Scientist: A lone proline sits in a helix at this site on bacterial large ribosomal subunit protein bL21, beside strands bearing leucines, valines and several polar residues. The binder is a nanobody.

The target sequence is: MHAVMETGGKQYRVTTGDVVQVEKCVGQVGDKVEIRSLLLLQDDQGVTVDPEQIKTAKVVGEILQQGRNRKVVVFKKKRRKNYRRTQGHRQAFTRLKILEIVK

The starting nanobody is: EVQLVESGGGLVQAGGSLRLFCAASGFDFRDYYFAWLRQAPGKRREWVALILRGGDTYYAKSVKDRFTISRDNAKNTVSLQMNSLKPEDTAIYFCAKRRLHRGIYSESWGQGTQVTVSS

Structure prediction before any mutation:
Amino acid sequence: MHAVMETGGKQYRVTTGDVVQVEKCVGQVGDKVEIRSLLLLQDDQGVTVDPEQIKTAKVVGEILQQGRNRKVVVFKKKRRKNYRRTQGHRQAFTRLKILEIVK
Amino acid sequence: EVQLVESGGGLVQAGGSLRLFCAASGFDFRDYYFAWLRQAPGKRREWVALILRGGDTYYAKSVKDRFTISRDNAKNTVSLQMNSLKPEDTAIYFCAKRRLHRGIYSESWGQGTQVTVSS
């Protein structure tokens, strides 16, 4: 079974056992998170797309890591700005292990 | 004004093919995913095919391998190619736009186009 889930404005196709990097979720490493914003479910019996059937479903994940992506800075030397002070430029992310897709 | 206009329906013999079109206007086409739904006389509306914003496609078991949904973001159109048609495919076909935003679904569809498959 897999689901297409939406979190942080992005869509992810997931199955149990996957490790996915998503937009930051609230929580600490080891916490379980539930994602109920699902576009569809797919299993051996077919695809479920009806919002009324999907709204009772969820994806349960475990937070493995909270982090930030690093930016690569490329300098051209003439009028130097030789340092970066851009704490807000790094994209925060969460690595989730997909534990369960519950219908 | 938001519009979805279905076309391309008609009468066709079993085993034949039709191509349906959905012309979309009045909204940002690229923000939505789309579905074809159908409703046979006396039956509930059922899902047929779905295409996500990124182009991934999904099909109801009854039409898989016979129907192909596609989208053209440049022309704001959704298409449904229907091959190997059966009398059971007889229905009004609706083009639906869908959006999921912060856990809230929105969906609307057009007036539909009739497909009739004779045996």

Numbering runs sequentially along each chain, with no antibody scheme. How do the two meet?

Colleague: All structures and binding effects here are computed predictions, not laboratory measurements. In the binder's CDR1, Y33 rests on target L39. Framework W47 and CDR2 residues L50, L52 and Y58 together cover target V4, L40, Q42, V47 and V49. CDR3 reaches target S37 through L39, V49 and that proline, P51.

Scientist: What does the first trial, R98M in CDR3, do?

Colleague: It is predicted to weaken binding greatly. Binder R98 hydrogen-bonds to the backbone of target V49, and with methionine the nanobody has no reliable placement. Methionine's side chain cannot donate that bond, which probably explains the loss. R98 stays.

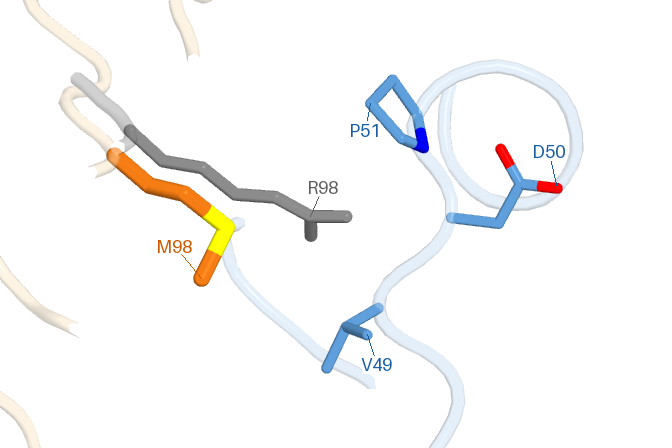
R98M beside target V49, D50 and P51, with the old side chain gray, the new one orange and target residues blue. Throughout, dashed lines are the polar contacts of just the one model drawn; the text counts only contacts that most of the models share.

Scientist: And G103L, in the same loop?

Colleague: The modelled interaction gets stronger. Glycine's backbone hydrogen bond to target S37 gives way to leucine packing against target R36 and S37. Binder R53 also gains a salt bridge to target E6 and a hydrogen bond to the target's G9 backbone, so the benefit may be partly indirect. G103L enters the working design.

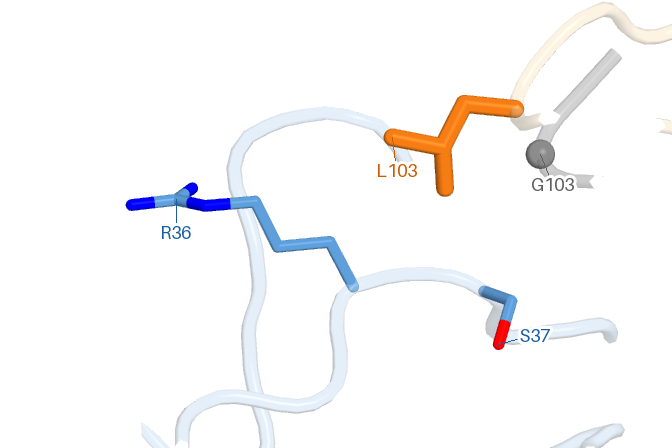
G103L with target R36 and S37.

Scientist: What about Y105I, further along CDR3?

Colleague: This substitution is predicted to strengthen binding and is kept. Tyrosine hydrogen-bonds to the target's L38 backbone and touches P51; isoleucine gives up the bond but meets both P51 and I54. A compact hydrophobic group seems to suit that helix. Binder K61 also gains contact with target Q45, and binder R98 with target P51.

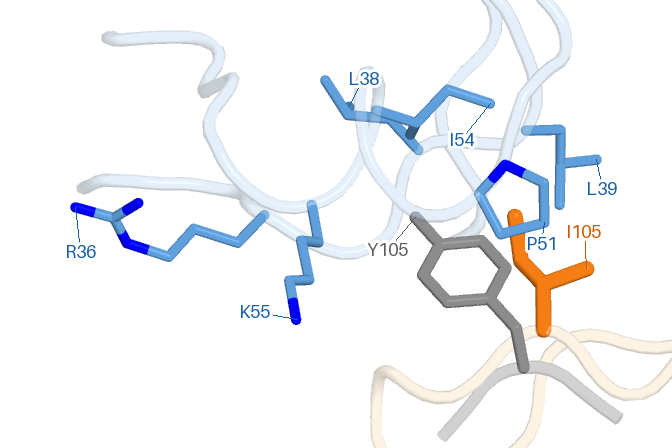
Y105I among target R36, L38, L39, P51, I54 and K55.

Scientist: How does L100M in CDR3 fare?

Colleague: Predicted binding is about the same, so leucine stays. Both side chains lie against target S37 and L39, apparently doing the same job. Binder L52 and R53 pick up contacts with target Q11, while binder I105 loses target I54.

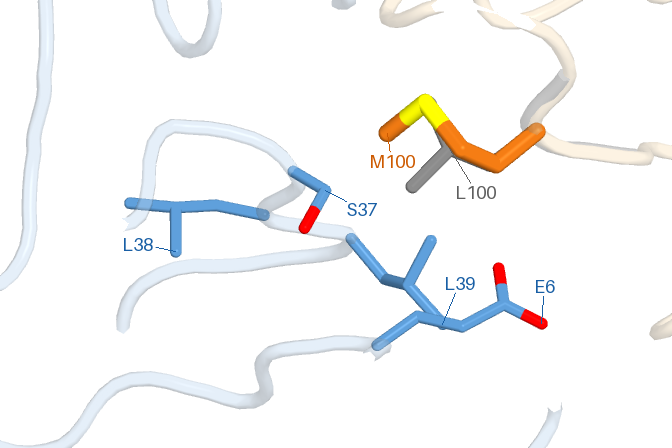
L100M near target E6, S37, L38 and L39.

Scientist: Back at binder position 105, what does I105T do?

Colleague: The modelled interaction gets much weaker. Threonine keeps target P51 but misses I54, and binder L50 and K61 lose their contacts with target V49 and Q45, respectively. The smaller, more polar side chain probably supports the interface less well. Isoleucine remains.

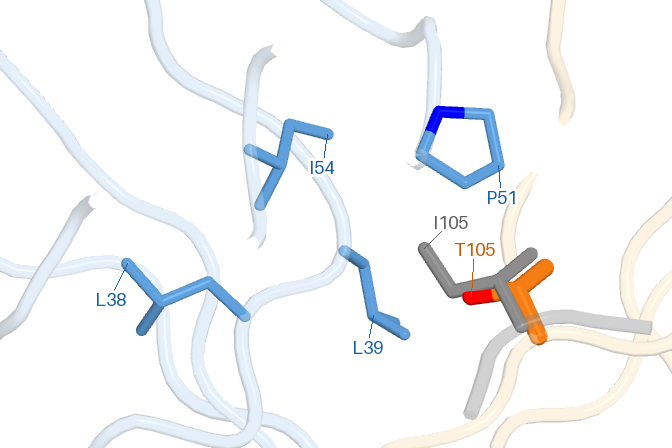
I105T with target L38, L39, P51 and I54.

Scientist: And Y58I, in CDR2?

Colleague: It is predicted to weaken binding sharply. In the working design, tyrosine hydrogen-bonds to target R13 and lies across L40, Q42 and V47. Isoleucine keeps only L40 and V47, and new CDR3 contacts do not compensate. The ring's reach and its hydroxyl may both matter, and tyrosine is retained.

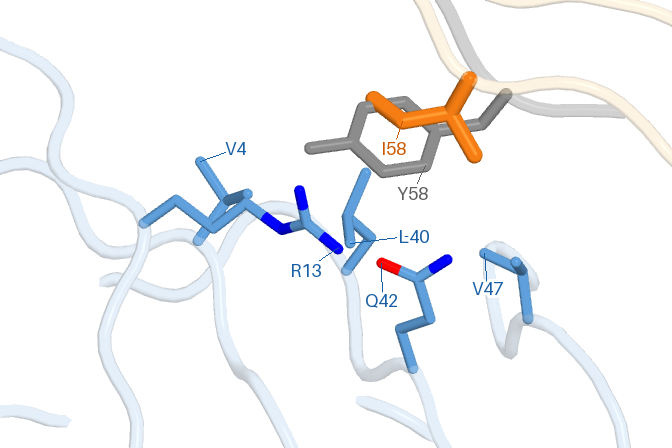
Y58I among target V4, R13, L40, Q42 and V47.

Scientist: What happens with L100T in CDR3?

Colleague: The modelled interaction becomes far weaker, so the substitution is dropped. Threonine touches target S37 but no longer L39, and binder Y58 loses target Q42. Since methionine is tolerated, this position seems to need a nonpolar side chain long enough to reach target L39.

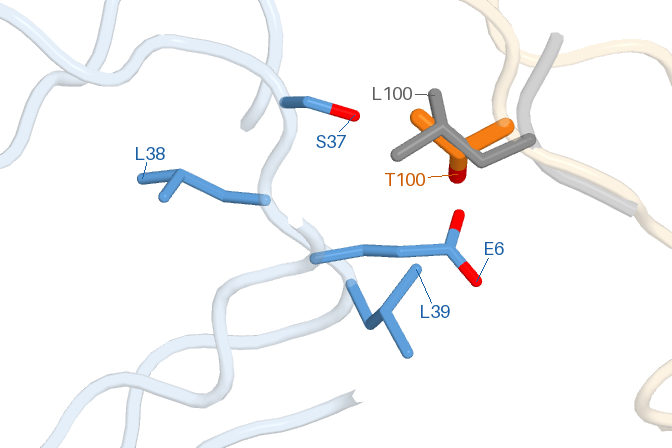
L100T near target E6, S37, L38 and L39.

Scientist: How about R53H, in CDR2?

Colleague: Binding is predicted to strengthen, and R53H joins G103L and Y105I in the working design. Arginine's links to target E6 and G9 are replaced by histidine hydrogen-bonding to target Q11 and resting against it. A close fit on that glutamine may be worth more than a salt bridge from a long, flexible side chain.

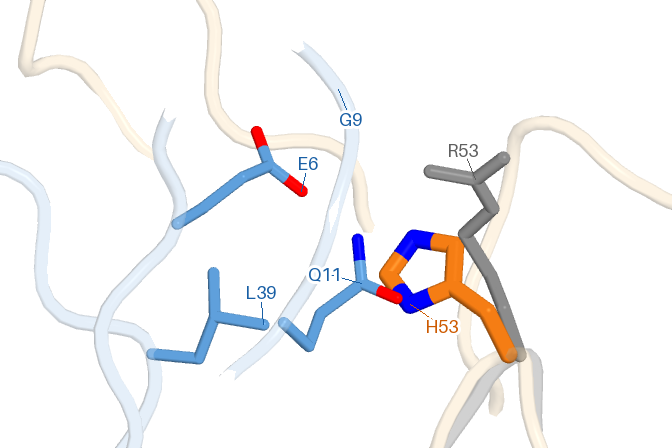
R53H with target E6, G9, Q11 and L39.

Scientist: And H53T at that same position?

Colleague: The modelled interaction gets weaker. Threonine still hydrogen-bonds to target Q11 but no longer packs against it, suggesting that histidine's ring contributes beyond the bond. Binder K61 also loses its hydrogen bond to the target's Q45 backbone. Histidine stays.

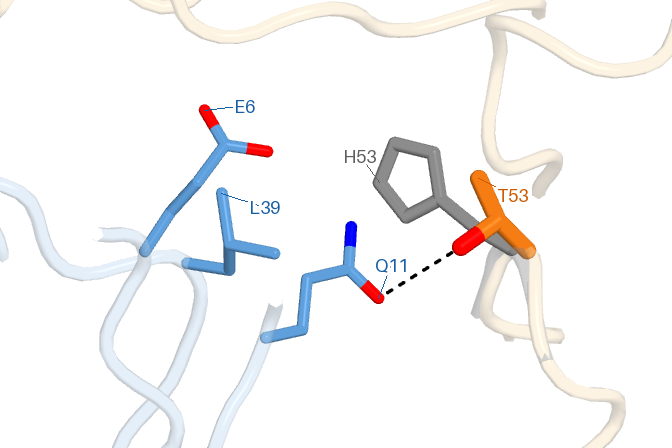
H53T beside target E6, Q11 and L39.

Scientist: What does the neighbouring substitution L52Y do?

Colleague: It is predicted to weaken binding greatly and is not kept. Either residue contacts target V4, but with tyrosine, binder H53 loses its bond to target Q11 and binder K61 its packing against target Q45. The larger ring may shift the interface, at a cost that new contacts to target L38 and L39 do not offset.

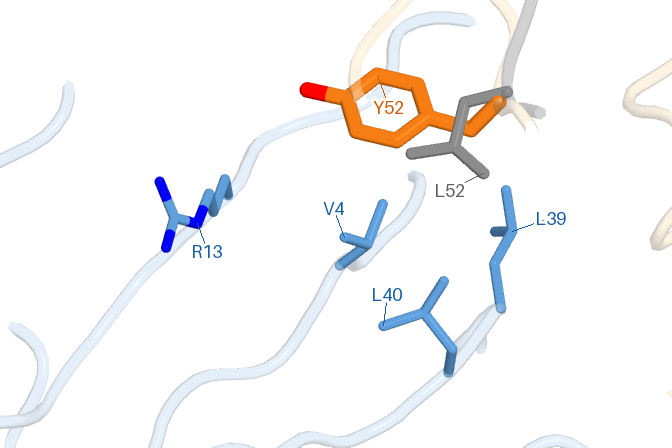
L52Y with target V4, R13, L39 and L40.

Scientist: Returning to CDR3, what about I105N?

Colleague: The modelled interaction gets much weaker. Where isoleucine covers target P51 and I54, asparagine leaves no dependable bound structure to inspect. Together with threonine, this suggests that small polar groups suit the patch poorly. I105 is retained.

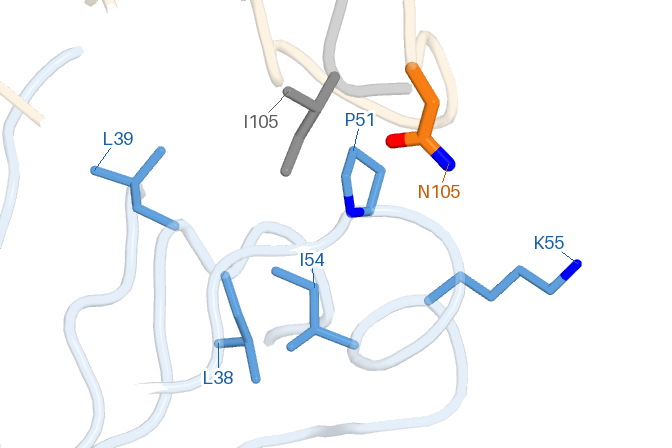
I105N near target L38, L39, P51, I54 and K55.

Scientist: And I105W?

Colleague: Predicted binding weakens, though less than with the polar replacements. Tryptophan keeps target P51 and I54 and adds L39, so the contacts alone do not explain the result. Its bulk may fit less comfortably than isoleucine, which stays.

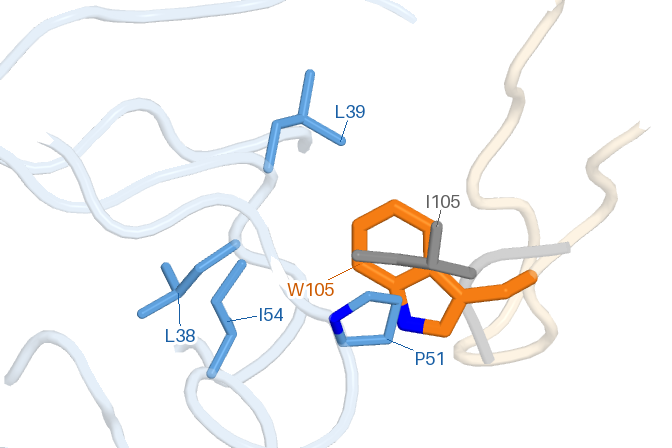
I105W with target L38, L39, P51 and I54.

Scientist: What comes of the trial with D31I, in CDR1?

Colleague: The modelled interaction is essentially unchanged. Neither residue makes lasting contact with the target, and a new contact between binder L100 and target L38 brings no clear benefit. The working design keeps aspartate.

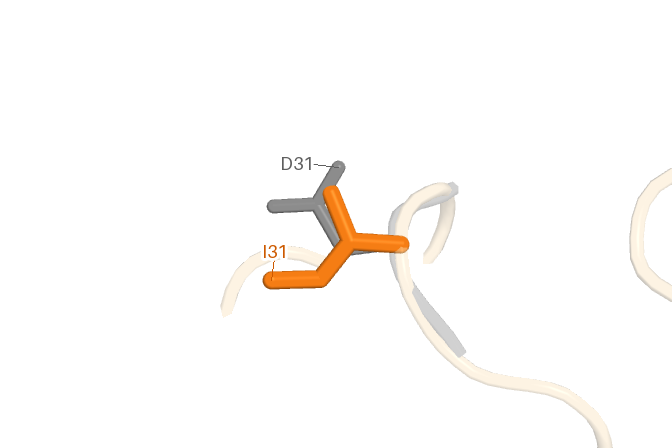
D31I, with no target residue close enough to be drawn.

Scientist: How about Y59L, in CDR2?

Colleague: Predicted binding holds about level. Both side chains only graze target V47, so there is probably little to gain or lose. Tyrosine remains.

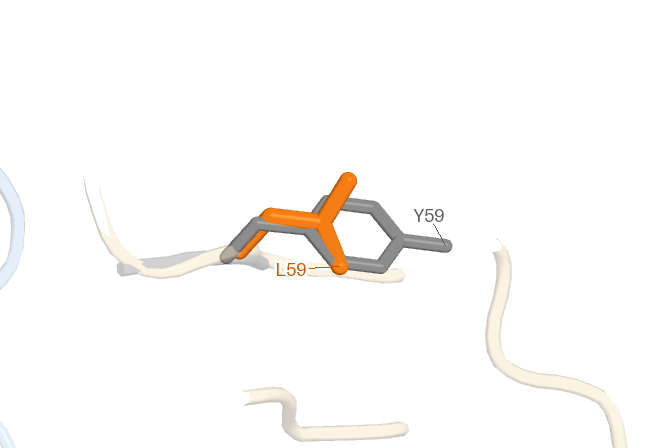
Y59L, with no target residue near enough to show.

Scientist: What does L103D in CDR3 do?

Colleague: It leaves the modelled interaction about as strong, and leucine stays. Aspartate lies against target R36 and S37 as leucine does, so hydrophobicity seems unnecessary here. Binder L100 gains contacts with target E6 and L38, while binder K61 stops packing against target Q45.

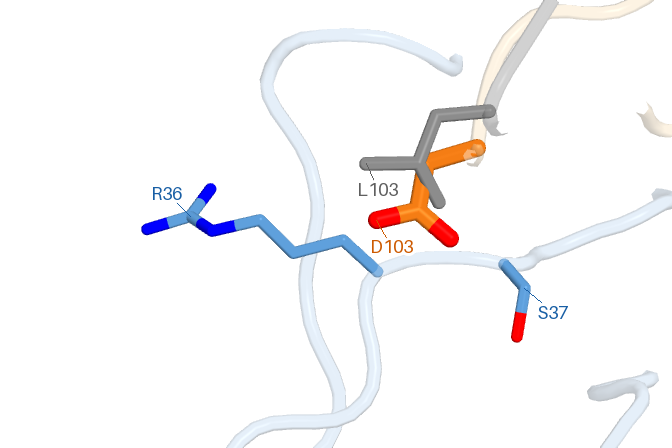
L103D beside target R36 and S37.

Scientist: And L52K, in CDR2?

Colleague: It is predicted to weaken binding severely, so L52 is kept. Leucine sits on target V4, whereas the lysine variant has no trustworthy docked arrangement. Burying a charge against valine is a plausible cost.

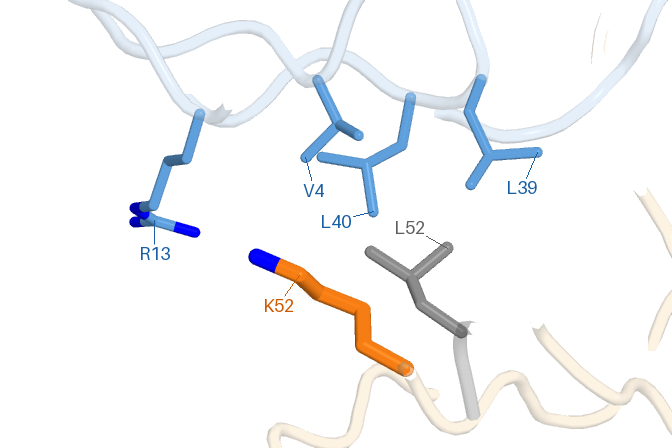
L52K with target V4, R13, L39 and L40.

Scientist: What about Y33P, in CDR1?

Colleague: The modelled interaction gets far weaker. Tyrosine rests on target L39, and with proline the complex cannot be placed with confidence. Proline removes the aromatic ring and constrains the backbone, and either could be responsible. Y33 stays.

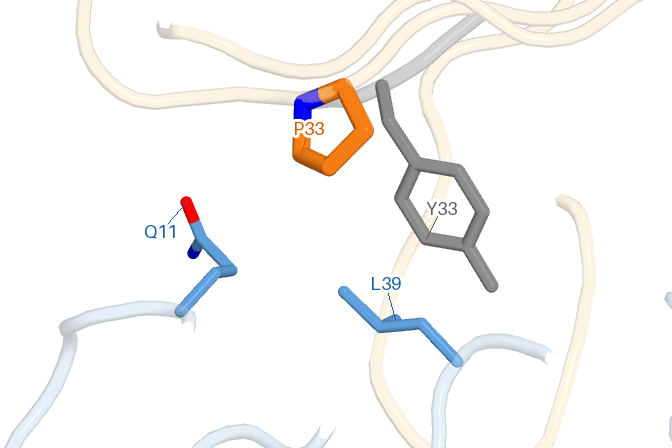
Y33P near target Q11 and L39.

Scientist: Which design comes out best overall?

Colleague: The one carrying R53H, G103L and Y105I. It is predicted to bind much more strongly than the starting nanobody, with a confidently modelled interface.

Its sequence is: EVQLVESGGGLVQAGGSLRLFCAASGFDFRDYYFAWLRQAPGKRREWVALILHGGDTYYAKSVKDRFTISRDNAKNTVSLQMNSLKPEDTAIYFCAKRRLHRLIISESWGQGTQVTVSS

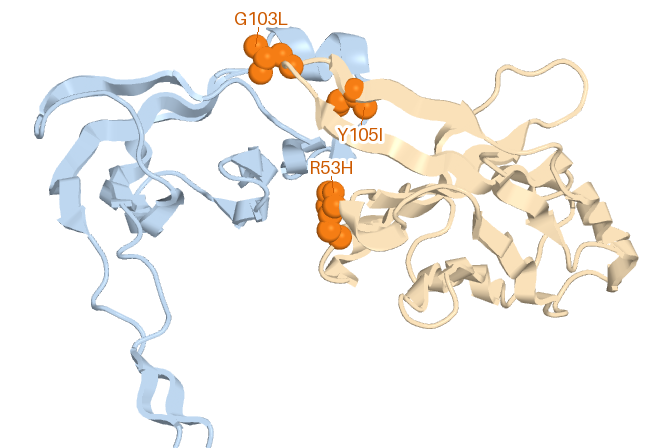
The whole final complex, with the target pale blue, the binder pale orange and the side chains changed by R53H, G103L and Y105I as orange spheres.

Scientist: So what does this target want from a binder?

Colleague: The predictions favor well-sized hydrophobic side chains: isoleucine at binder 105 against target P51 and I54, leucine at binder 52 on target V4, and leucine or methionine at binder 100, joining binder Y33 on target L39. Binder W47 and L50 cover the target's V47 and V49 patch, though no substitution tests them.

They also favor residues that combine a hydrogen bond with packing: binder H53 at target Q11, binder Y58 bonding to target R13, and binder R98 bonding to the target's V49 backbone. At binder 103, either leucine or aspartate serves against target R36 and S37, while binder 31 and 59 appear indifferent to the changes tried.

For predicted binding, the things to avoid in the binder are small polar residues at 100 or 105, bulky rings at 52 or 105, lysine at 52, proline at 33, and replacements that give up the packing at 53 or the hydrogen bonds at 58 and 98.